A lone tyrosine sits among histidines, leucines and lysines in a largely helical site near the C-terminus of the target, an AAA domain protein from Campylobacter. A 91-residue minibinder faces this site with two helices.

Target sequence: MSVFVDLKSQNLALTSLKNALENKAKIILLLGKSGTGKSFLLDTISKKYDFILFKKPFFNEEELSSNIANAVLKQDIKPSFDELYKLLSKEKGHFVLIFDEFGMYEDVLLERLRILSELNCLSLVFSTHKKHKLLEKEHFASRISKEIILEQAKKEELKYYLKEKYNTVFNTSCLSFLAKKSLLNLRTVDKLLNTFKELELHYEKARKTKDNKSLLELSALHHGIIKA

Starting binder: SEHELEQLAEFVQSLIQKRMNMIEHDPDYDYESKELEDGYKNNFESMMRILVADFVDDKDEQERLSKEYMKEYDKAYKKSRKRMKKRAANN

Modelled complex:
Amino acid sequence: MSVFVDLKSQNLALTSLKNALENKAKIILLLGKSGTGKSFLLDTISKKYDFILFKKPFFNEEELSSNIANAVLKQDIKPSFDELYKLLSKEKGHFVLIFDEFGMYEDVLLERLRILSELNCLSLVFSTHKKHKLLEKEHFASRISKEIILEQAKKEELKYYLKEKYNTVFNTSCLSFLAKKSLLNLRTVDKLLNTFKELELHYEKARKTKDNKSLLELSALHHGIIKA
Amino acid sequence: SEHELEQLAEFVQSLIQKRMNMIEHDPDYDYESKELEDGYKNNFESMMRILVADFVDDKDEQERLSKEYMKEYDKAYKKSRKRMKKRAANN
């Protein structure tokens, strides 16, 4: 669970996020293309700093209001948006709400979140692969205090990632294969390693020997990343 | 042994299910494309045959098991294709 903190690309994004929150940013945009490890970063920081993470987008106002109320107030209630706003306007704490998959939100819900961002108790983090067109509109764009870009991990960081997350040390041949076939996309690396570990365990239980490169190739075949 | 063959069968079945979940949740997978269907099937068969050869020494038994496992793949894929088709019809 601490693996991403030591990756330079993720540490830079984390430092930028913490600095923005210390400067009382109200809306922070986190941009990360597929495979940058954005989901792992969000999972880790939400647990480490007690941030509230919404992994799934909300599709209507009732869902939005109920989930925010339950997460912030720790009460199983279903307020209207206006009731939620009133309840949170009295809240003296400070809560960081992270909305993943933000590009899937409907325009009306984005406006509701913009309104909520004006409350003293909230800082909002919008996480997306691409900048949503609504975020480019002047009334919304002017409210974004910080835009953070999560860069793709480098080959050197892959070795560290594998050791920290999977307790796995590969020789140069395996690392080169993994880097090339994953294109350094950490989601693809995770798929490959999860199946690699299952194959490794199955061979080990059967007392069969197979080298790590061959097990990686089997995993890549399983995921369709290479062809026979 | 019989226990080792049962464990191999269970492992292959788990791989088949994971392949089906992967296909069903891939927004780029076109269940109407024969090219994609054949490509995914051939790729899985190649991986599965290497696995079987590592655990079964007899060539005739390797071929028998491989054919049996690909029948299981075909059954699982038919169910997955029906689910994907049903979801498309509901959109």
């Amino acid at each position: 669970m601490s693996v991403f903190v030591d990756l330079k690309s993720q540490n830079l994004a984390l430092t930028s996020l913490k600095n923005a929150l210390e400067n009382k940013a109200k809306i922070i945009l986190l941009l990360g293309k597929s495979g940058t490890g954005k989901s792992f970063l969000l999972d880790t920081i939400s647990k480490k700093y007690d941030f509230i993470l919404f992994k799934k987008p909300f599709f209507n106002e009732e869902e939005l209001s109920s989930n925010i109320a339950n997460a912030v107030l720790k009460q199983d209630i279903k307020p209207s948006f206006d009731e939620l706003y009133k309840l949170l306007s009295k809240e003296k704490g400070h809560f960081v709400l992270i909305f993943d998959e933000f590009g899937m939100y409907e325009d009306v819900l984005l406006e509701r979140l913009r309104i909520l961002s004006e409350l003293n108790c909230l800082s909002l983090v919008f996480s997306t692969h691409k900048k949503h067109k609504l975020l480019e509109k002047e009334h919304f764009a002017s409210r974004i205090s910080k835009e953070i870009i999560l860069e793709q991990a480098k080959k050197e960081e892959l070795k560290y990632y594998l050791k920290e997350k999977y307790n796995t040390v590969f020789n140069t041949s395996c690392l080169s294969f993994l880097a090339k076939k994953s294109l350094l996309n950490l989601r693809t690396v995770d798929k490959l390693l999860n199946t690699f570990k299952e194959l490794e365990l199955h061979y080990e239980k059967a007392r069969k020997t197979k080298d790590n490169k061959s097990l990686l190739e089997l995993s890549a075949l399983h995921h369709g990343i290479i062809k026979a | 042994s019989e226990h080792e063959l049962e464990q191999l069968a269970e492992f292959v079945q788990s791989l088949i299910q994971k392949r089906m979940n992967m296909i069903e949740h891939d927004p780029d997978y076109d269940y109407e494309s024969k090219e994609l269907e054949d490509g995914y099937k051939n790729n899985f068969e190649s991986m599965m045959r290497i696995l079987v050869a590592d655990f079964v020494d007899d060539k005739d038994e390797q071929e028998r098991l491989s054919k049996e496992y690909m029948k299981e793949y075909d059954k699982a894929y038919k169910k997955s294709r029906k689910r994907m088709k049903k979801r498309a019809a509901n959109n």

Every structure and outcome here is a computed view of the interface, not a laboratory measurement. Residues numbered 191 and above, such as that tyrosine, Y203, belong to the target; all others named belong to the binder. Each design is made from, and compared with, the best one so far, called the current lead.

Binder S46, on helix 2, only grazes the target's terminal A228. Does S46T raise predicted binding? It does, and this design becomes the current lead. T46 rests against A228, so its extra methyl group probably fills a small gap at the edge of the site.

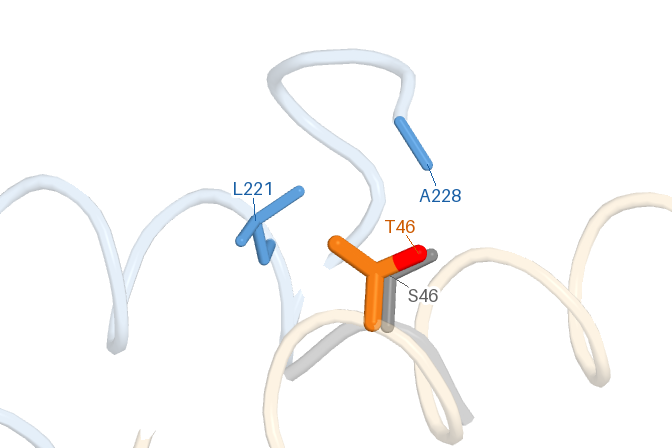
S46T beside target L221 and A228, with the old side chain gray, the new one orange and target residues blue. These views use one predicted model apiece and draw its polar contacts as dashes; a bond that most other predictions lack is treated as absent in the text.

Binder M47, on helix 2, nestles against target L218, L221 and H222. In what direction, if any, would M47R move predicted binding? Sharply downward, and the edit is dropped. The binder can no longer be placed reliably, likely because a charged group is costly to bury against these leucines.

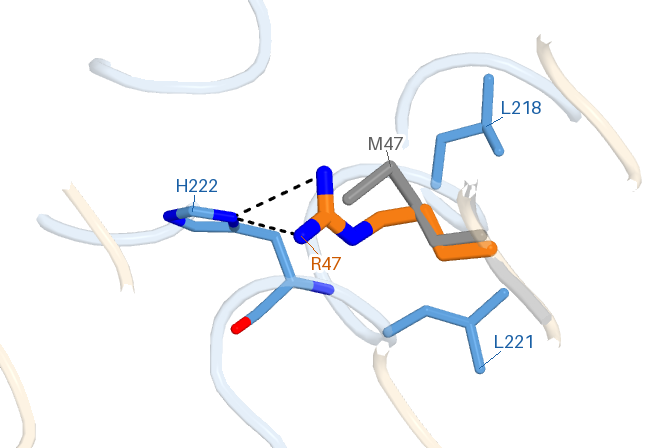
M47R with target L218, L221 and H222.

Binder D54, further along helix 2, lies against target Y203 and K210, hydrogen bonding to the tyrosine and forming a salt bridge with the lysine. Is modelled binding lower or higher after D54W? Much lower, so D54 stays. No dependable arrangement of the complex emerges. Tryptophan lacks the charge that complements K210, and its bulk may also get in the way.

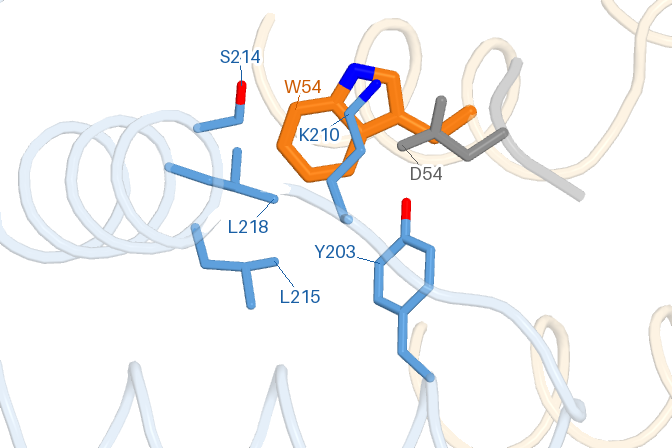
D54W with target Y203, K210, S214, L215 and L218.

On helix 1, binder M22 touches target H223, while I23 has no consistent target partner. Is M22Y/I23F predicted to weaken or strengthen the association? It strengthens it in the model, and both edits enter the current lead. Y22 reaches K191 and H222 as well as H223, F23 still has no consistent partner, and binder Y40 now meets G224. The broader reach of the tyrosine may help, but neither edit is tested alone.

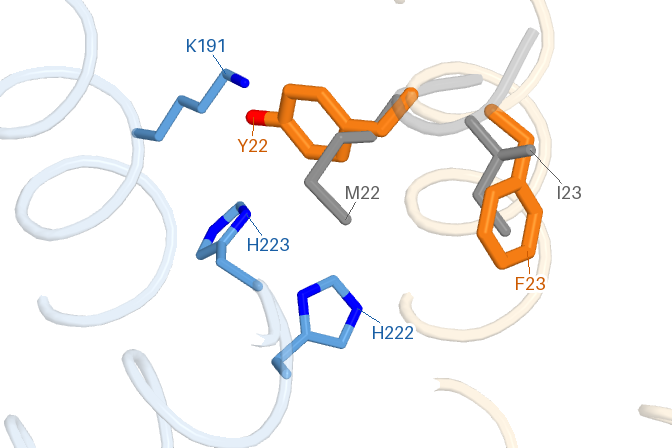
M22Y/I23F near target K191, H222 and H223, with the old binder laid onto the new pose.

Binder F11, on helix 1, lies across target E198, L199 and H202. Is the effect of F11Y on computed affinity enhancing, neutral or detrimental? Detrimental, and the current lead stands. Y11 keeps those neighbors and adds a hydrogen bond to the L199 backbone, while binder Y22 loses K191. The new bond may not repay the cost of stripping water from the hydroxyl.

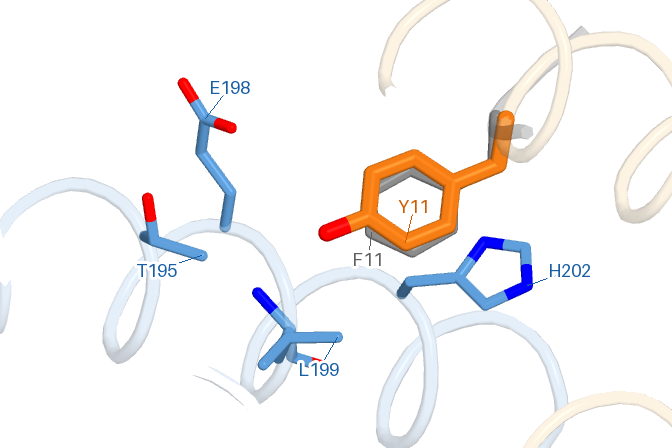
F11Y with target T195, E198, L199 and H202.

One turn from F11 and its E198, L199 and H202 patch, binder L15 leans on target H222 and makes a backbone hydrogen bond to it. Does F11D/L15G raise expected binding? It doesn't; it lowers it greatly, and both edits are discarded. The model finds no convincing placement. Aspartate near E198 may be repelled, and glycine removes packing and can loosen a helix, but their shares cannot be separated.

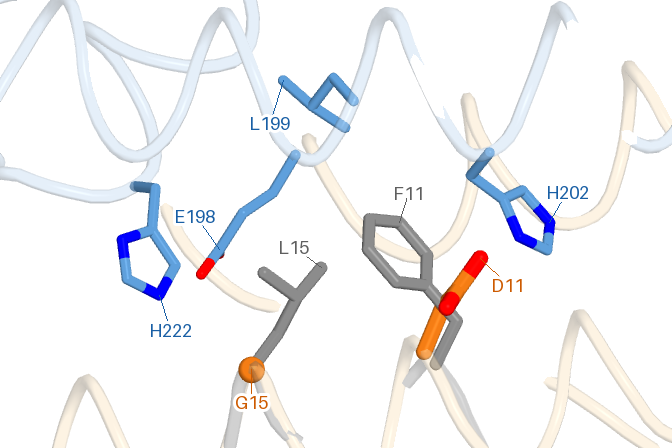
F11D/L15G laid onto the earlier design's pose, with target E198, L199, H202 and H222.

Binder N42, on helix 2, just brushes target A228. Which way, if any, would N42V move predicted binding? It stays about where it is, and the edit is not kept. Valine makes the same glancing contact, suggesting that this position contributes little.

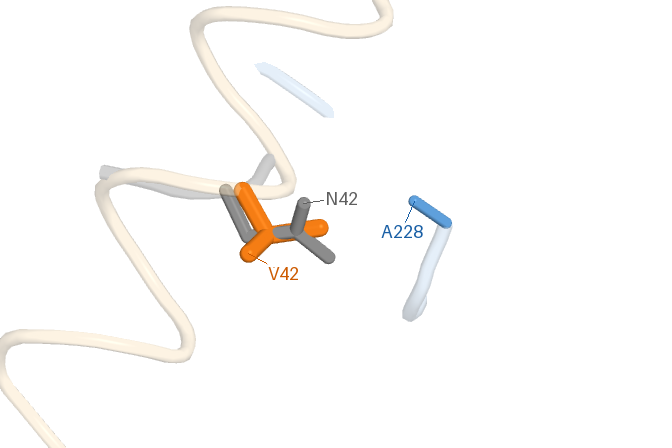
N42V next to target A228.

Binder R19, on helix 1, hydrogen bonds to the backbone of target H222. Is computed binding lower or higher after R19Q? Higher, making this the current lead. Q19 keeps the bond and also settles against H222. Binder N43 gains a hydrogen bond to the L221 backbone, and M47 trades L221 for L199. A shorter, neutral side chain may fit more snugly beside the histidine.

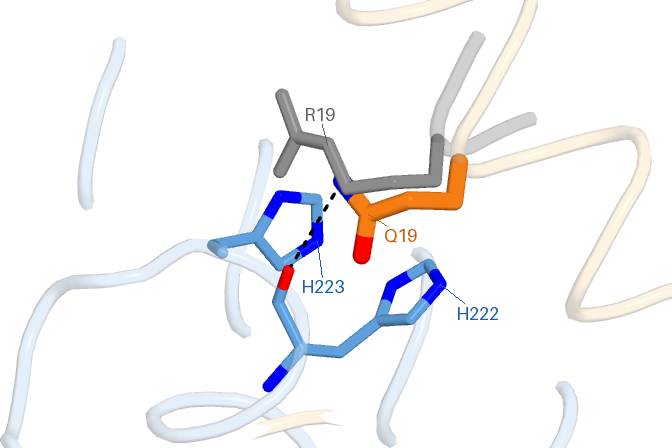
R19Q with target H222 and H223.

Binder F11 still covers target E198, L199 and H202, V12 has no lasting target contact, and Y22 touches H222 and H223. Does F11I/V12L/Y22M weaken or strengthen the modelled association? It strengthens it, and all three edits carry forward.

I11 covers the same patch, L12 also lacks a lasting contact, and the restored M22 touches only H223. Near the binder's N-terminus, H3 gains a hydrogen bond to the K205 backbone and E4 a salt bridge with K208. Meanwhile, L15 and Q19 lose their hydrogen bonds to H222, and K18 stops touching it. Helix 1 may be seated differently, though no single edit can take the credit.

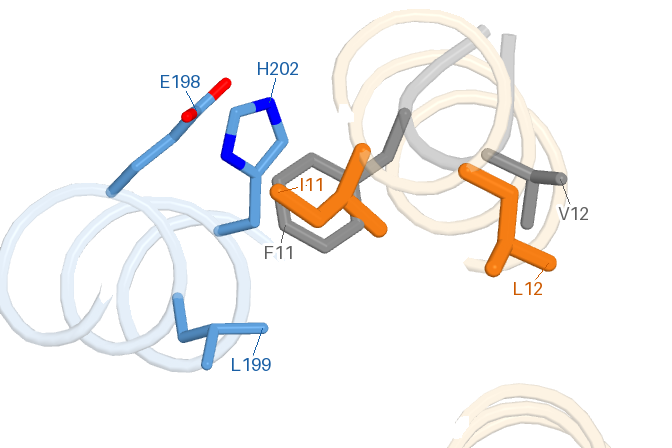
F11I/V12L with target E198, L199 and H202.

Binder E10 skims target H202, K18 forms a salt bridge with E198, and F55, on helix 2, sits against Y203, A206 and K208. Is E10D/K18F/F55L enhancing, neutral or detrimental for predicted affinity? Strongly detrimental, so the current lead is unchanged. D10 still skims H202, F18 turns to H222 and H223, and L55 misses A206. Binder D57 now pairs with K208, but H3 and E4 lose their holds on K205 and K208. Losing the E198 salt bridge and shrinking residue 55 could both contribute.

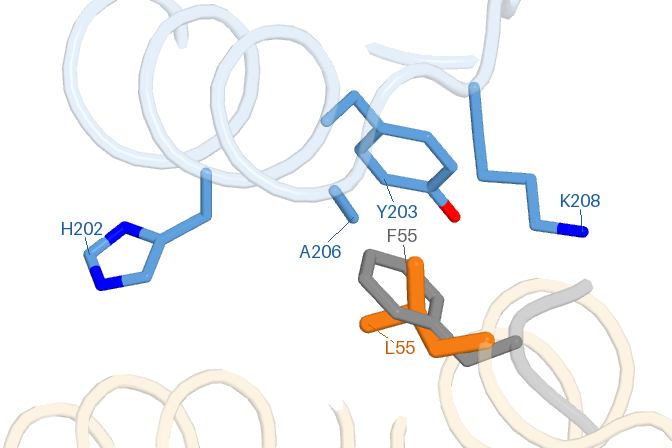
F55L with target H202, Y203, A206 and K208.

Binder N43, on helix 2, touches target L221 and hydrogen bonds to the backbones of L221, I226 and A228. Does N43Q raise modelled binding? It doesn't; it lowers it, and N43 stays. Q43 holds only L221, while binder Q19, Y40 and M47 lose contact with H222, G224 and L218, respectively. The extra methylene probably carries the amide out of register with the target's tail.

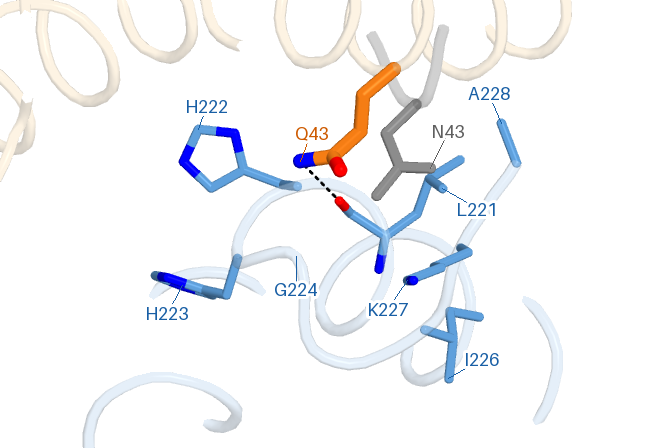
N43Q with target L221, H222, H223, G224, I226, K227 and A228.

Binder I11 occupies the target's E198, L199 and H202 patch, K18 pairs with E198, and N43 bonds to L221 and the tail. In what direction, if any, would I11Q/K18Y/N43V move expected binding? Steeply downward, and none of the edits is kept. No trustworthy complex is predicted. Plausible causes include a polar group at position 11, the lost charge at 18, and a side chain unable to hydrogen bond at 43.

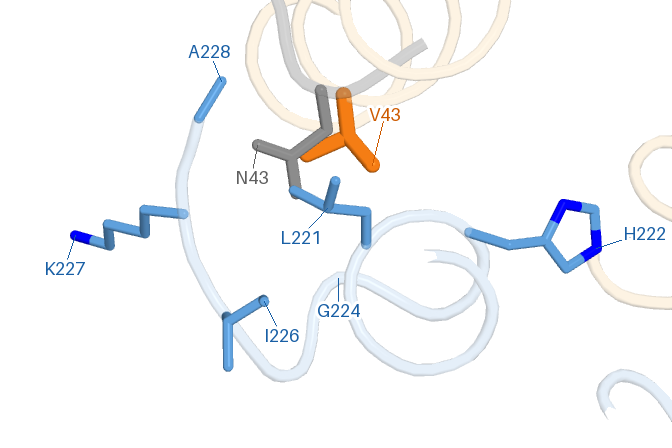
N43V with target L221, H222, G224, I226, K227 and A228.

Binder D54 engages target Y203 and K210 and makes a backbone hydrogen bond to K208, while F55 lies against Y203, A206 and K208. Is predicted binding lower or higher after D54F/F55Y? Far lower, and the current lead holds. The binder's position becomes too uncertain to read contacts from. The resemblance to D54W points toward the replaced aspartate, although F55Y may add a cost of its own.

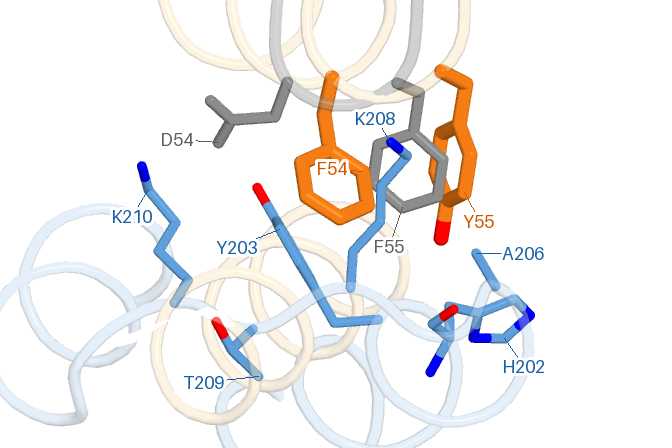
D54F/F55Y laid onto the earlier design's pose, with target H202, Y203, A206, K208, T209 and K210.

In the current lead, binder M47 contacts target L218, L221 and H222. Does M47L weaken or strengthen the computed association? It does neither to any clear degree, and methionine is retained. Leucine reaches the same residues. Taken with M47R, this suggests that hydrophobic character matters more here than exact shape.

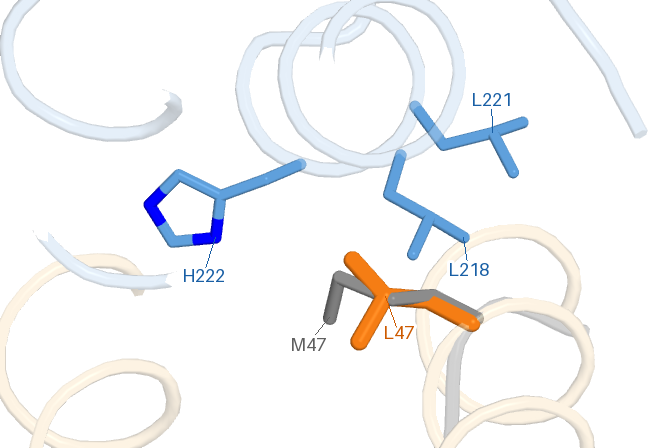
M47L with target L218, L221 and H222.

Binder L15 rests on target H222, and N42 makes only faint contact with A228. Is the effect of L15K/N42Y on expected affinity enhancing, neutral or detrimental? Detrimental, and the edits are set aside. K15 keeps H222 and adds a salt bridge with E198, and Y42 lies against A228. However, binder Q19, Y40 and L51 lose H222, G224 and L199, respectively. A charge at position 15 may unsettle nearby packing, but this design does not isolate it.

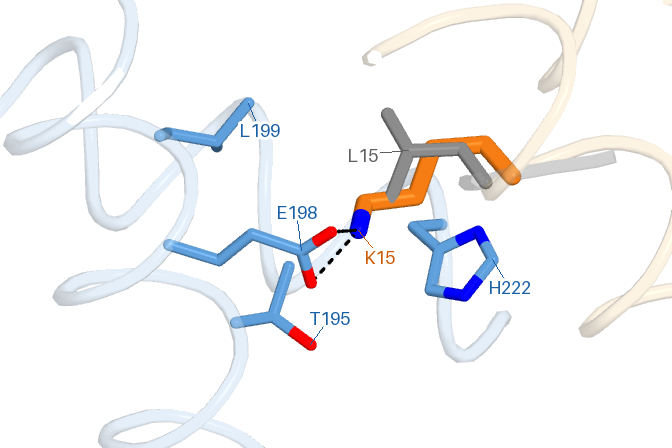
L15K with target T195, E198, L199 and H222.

The best design overall comes from the F11I/V12L/Y22M step and is predicted to bind far better than the start. It carries F11I/V12L/R19Q/I23F/S46T, with position 22 back at methionine.

Final binder: SEHELEQLAEILQSLIQKQMNMFEHDPDYDYESKELEDGYKNNFETMMRILVADFVDDKDEQERLSKEYMKEYDKAYKKSRKRMKKRAANN

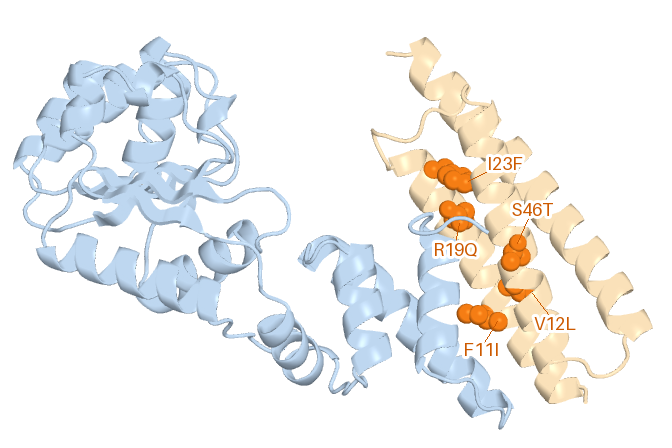
The whole final complex, with the target pale blue, the binder pale orange and side chains that differ from the start as orange spheres.

Against this target, the predictions favor a hydrophobic center bordered by well-placed polar groups. On binder helix 2, that means methionine or leucine at 47 against target L218, L221 and H222, alongside the packing of I50, L51 and F55. Aspartate at 54 suits Y203 and K210, asparagine at 43 has the reach to bond along the tail's backbone, and threonine at 46 meets A228. On helix 1, the favored design has nonpolar side chains at 11 and 15, glutamine at 19 beside H222, and salt bridges from K18 to E198 and from E4 to K208. Positions 15 and 18 are only tested in combinations, and E4 not at all.

The predictions disfavor arginine at 47, aromatic rings at 54, a longer amide at 43 and polar groups at 11. They also caution against judging an edit by a new hydrogen bond or salt bridge alone, since designs can gain one and still fare worse overall.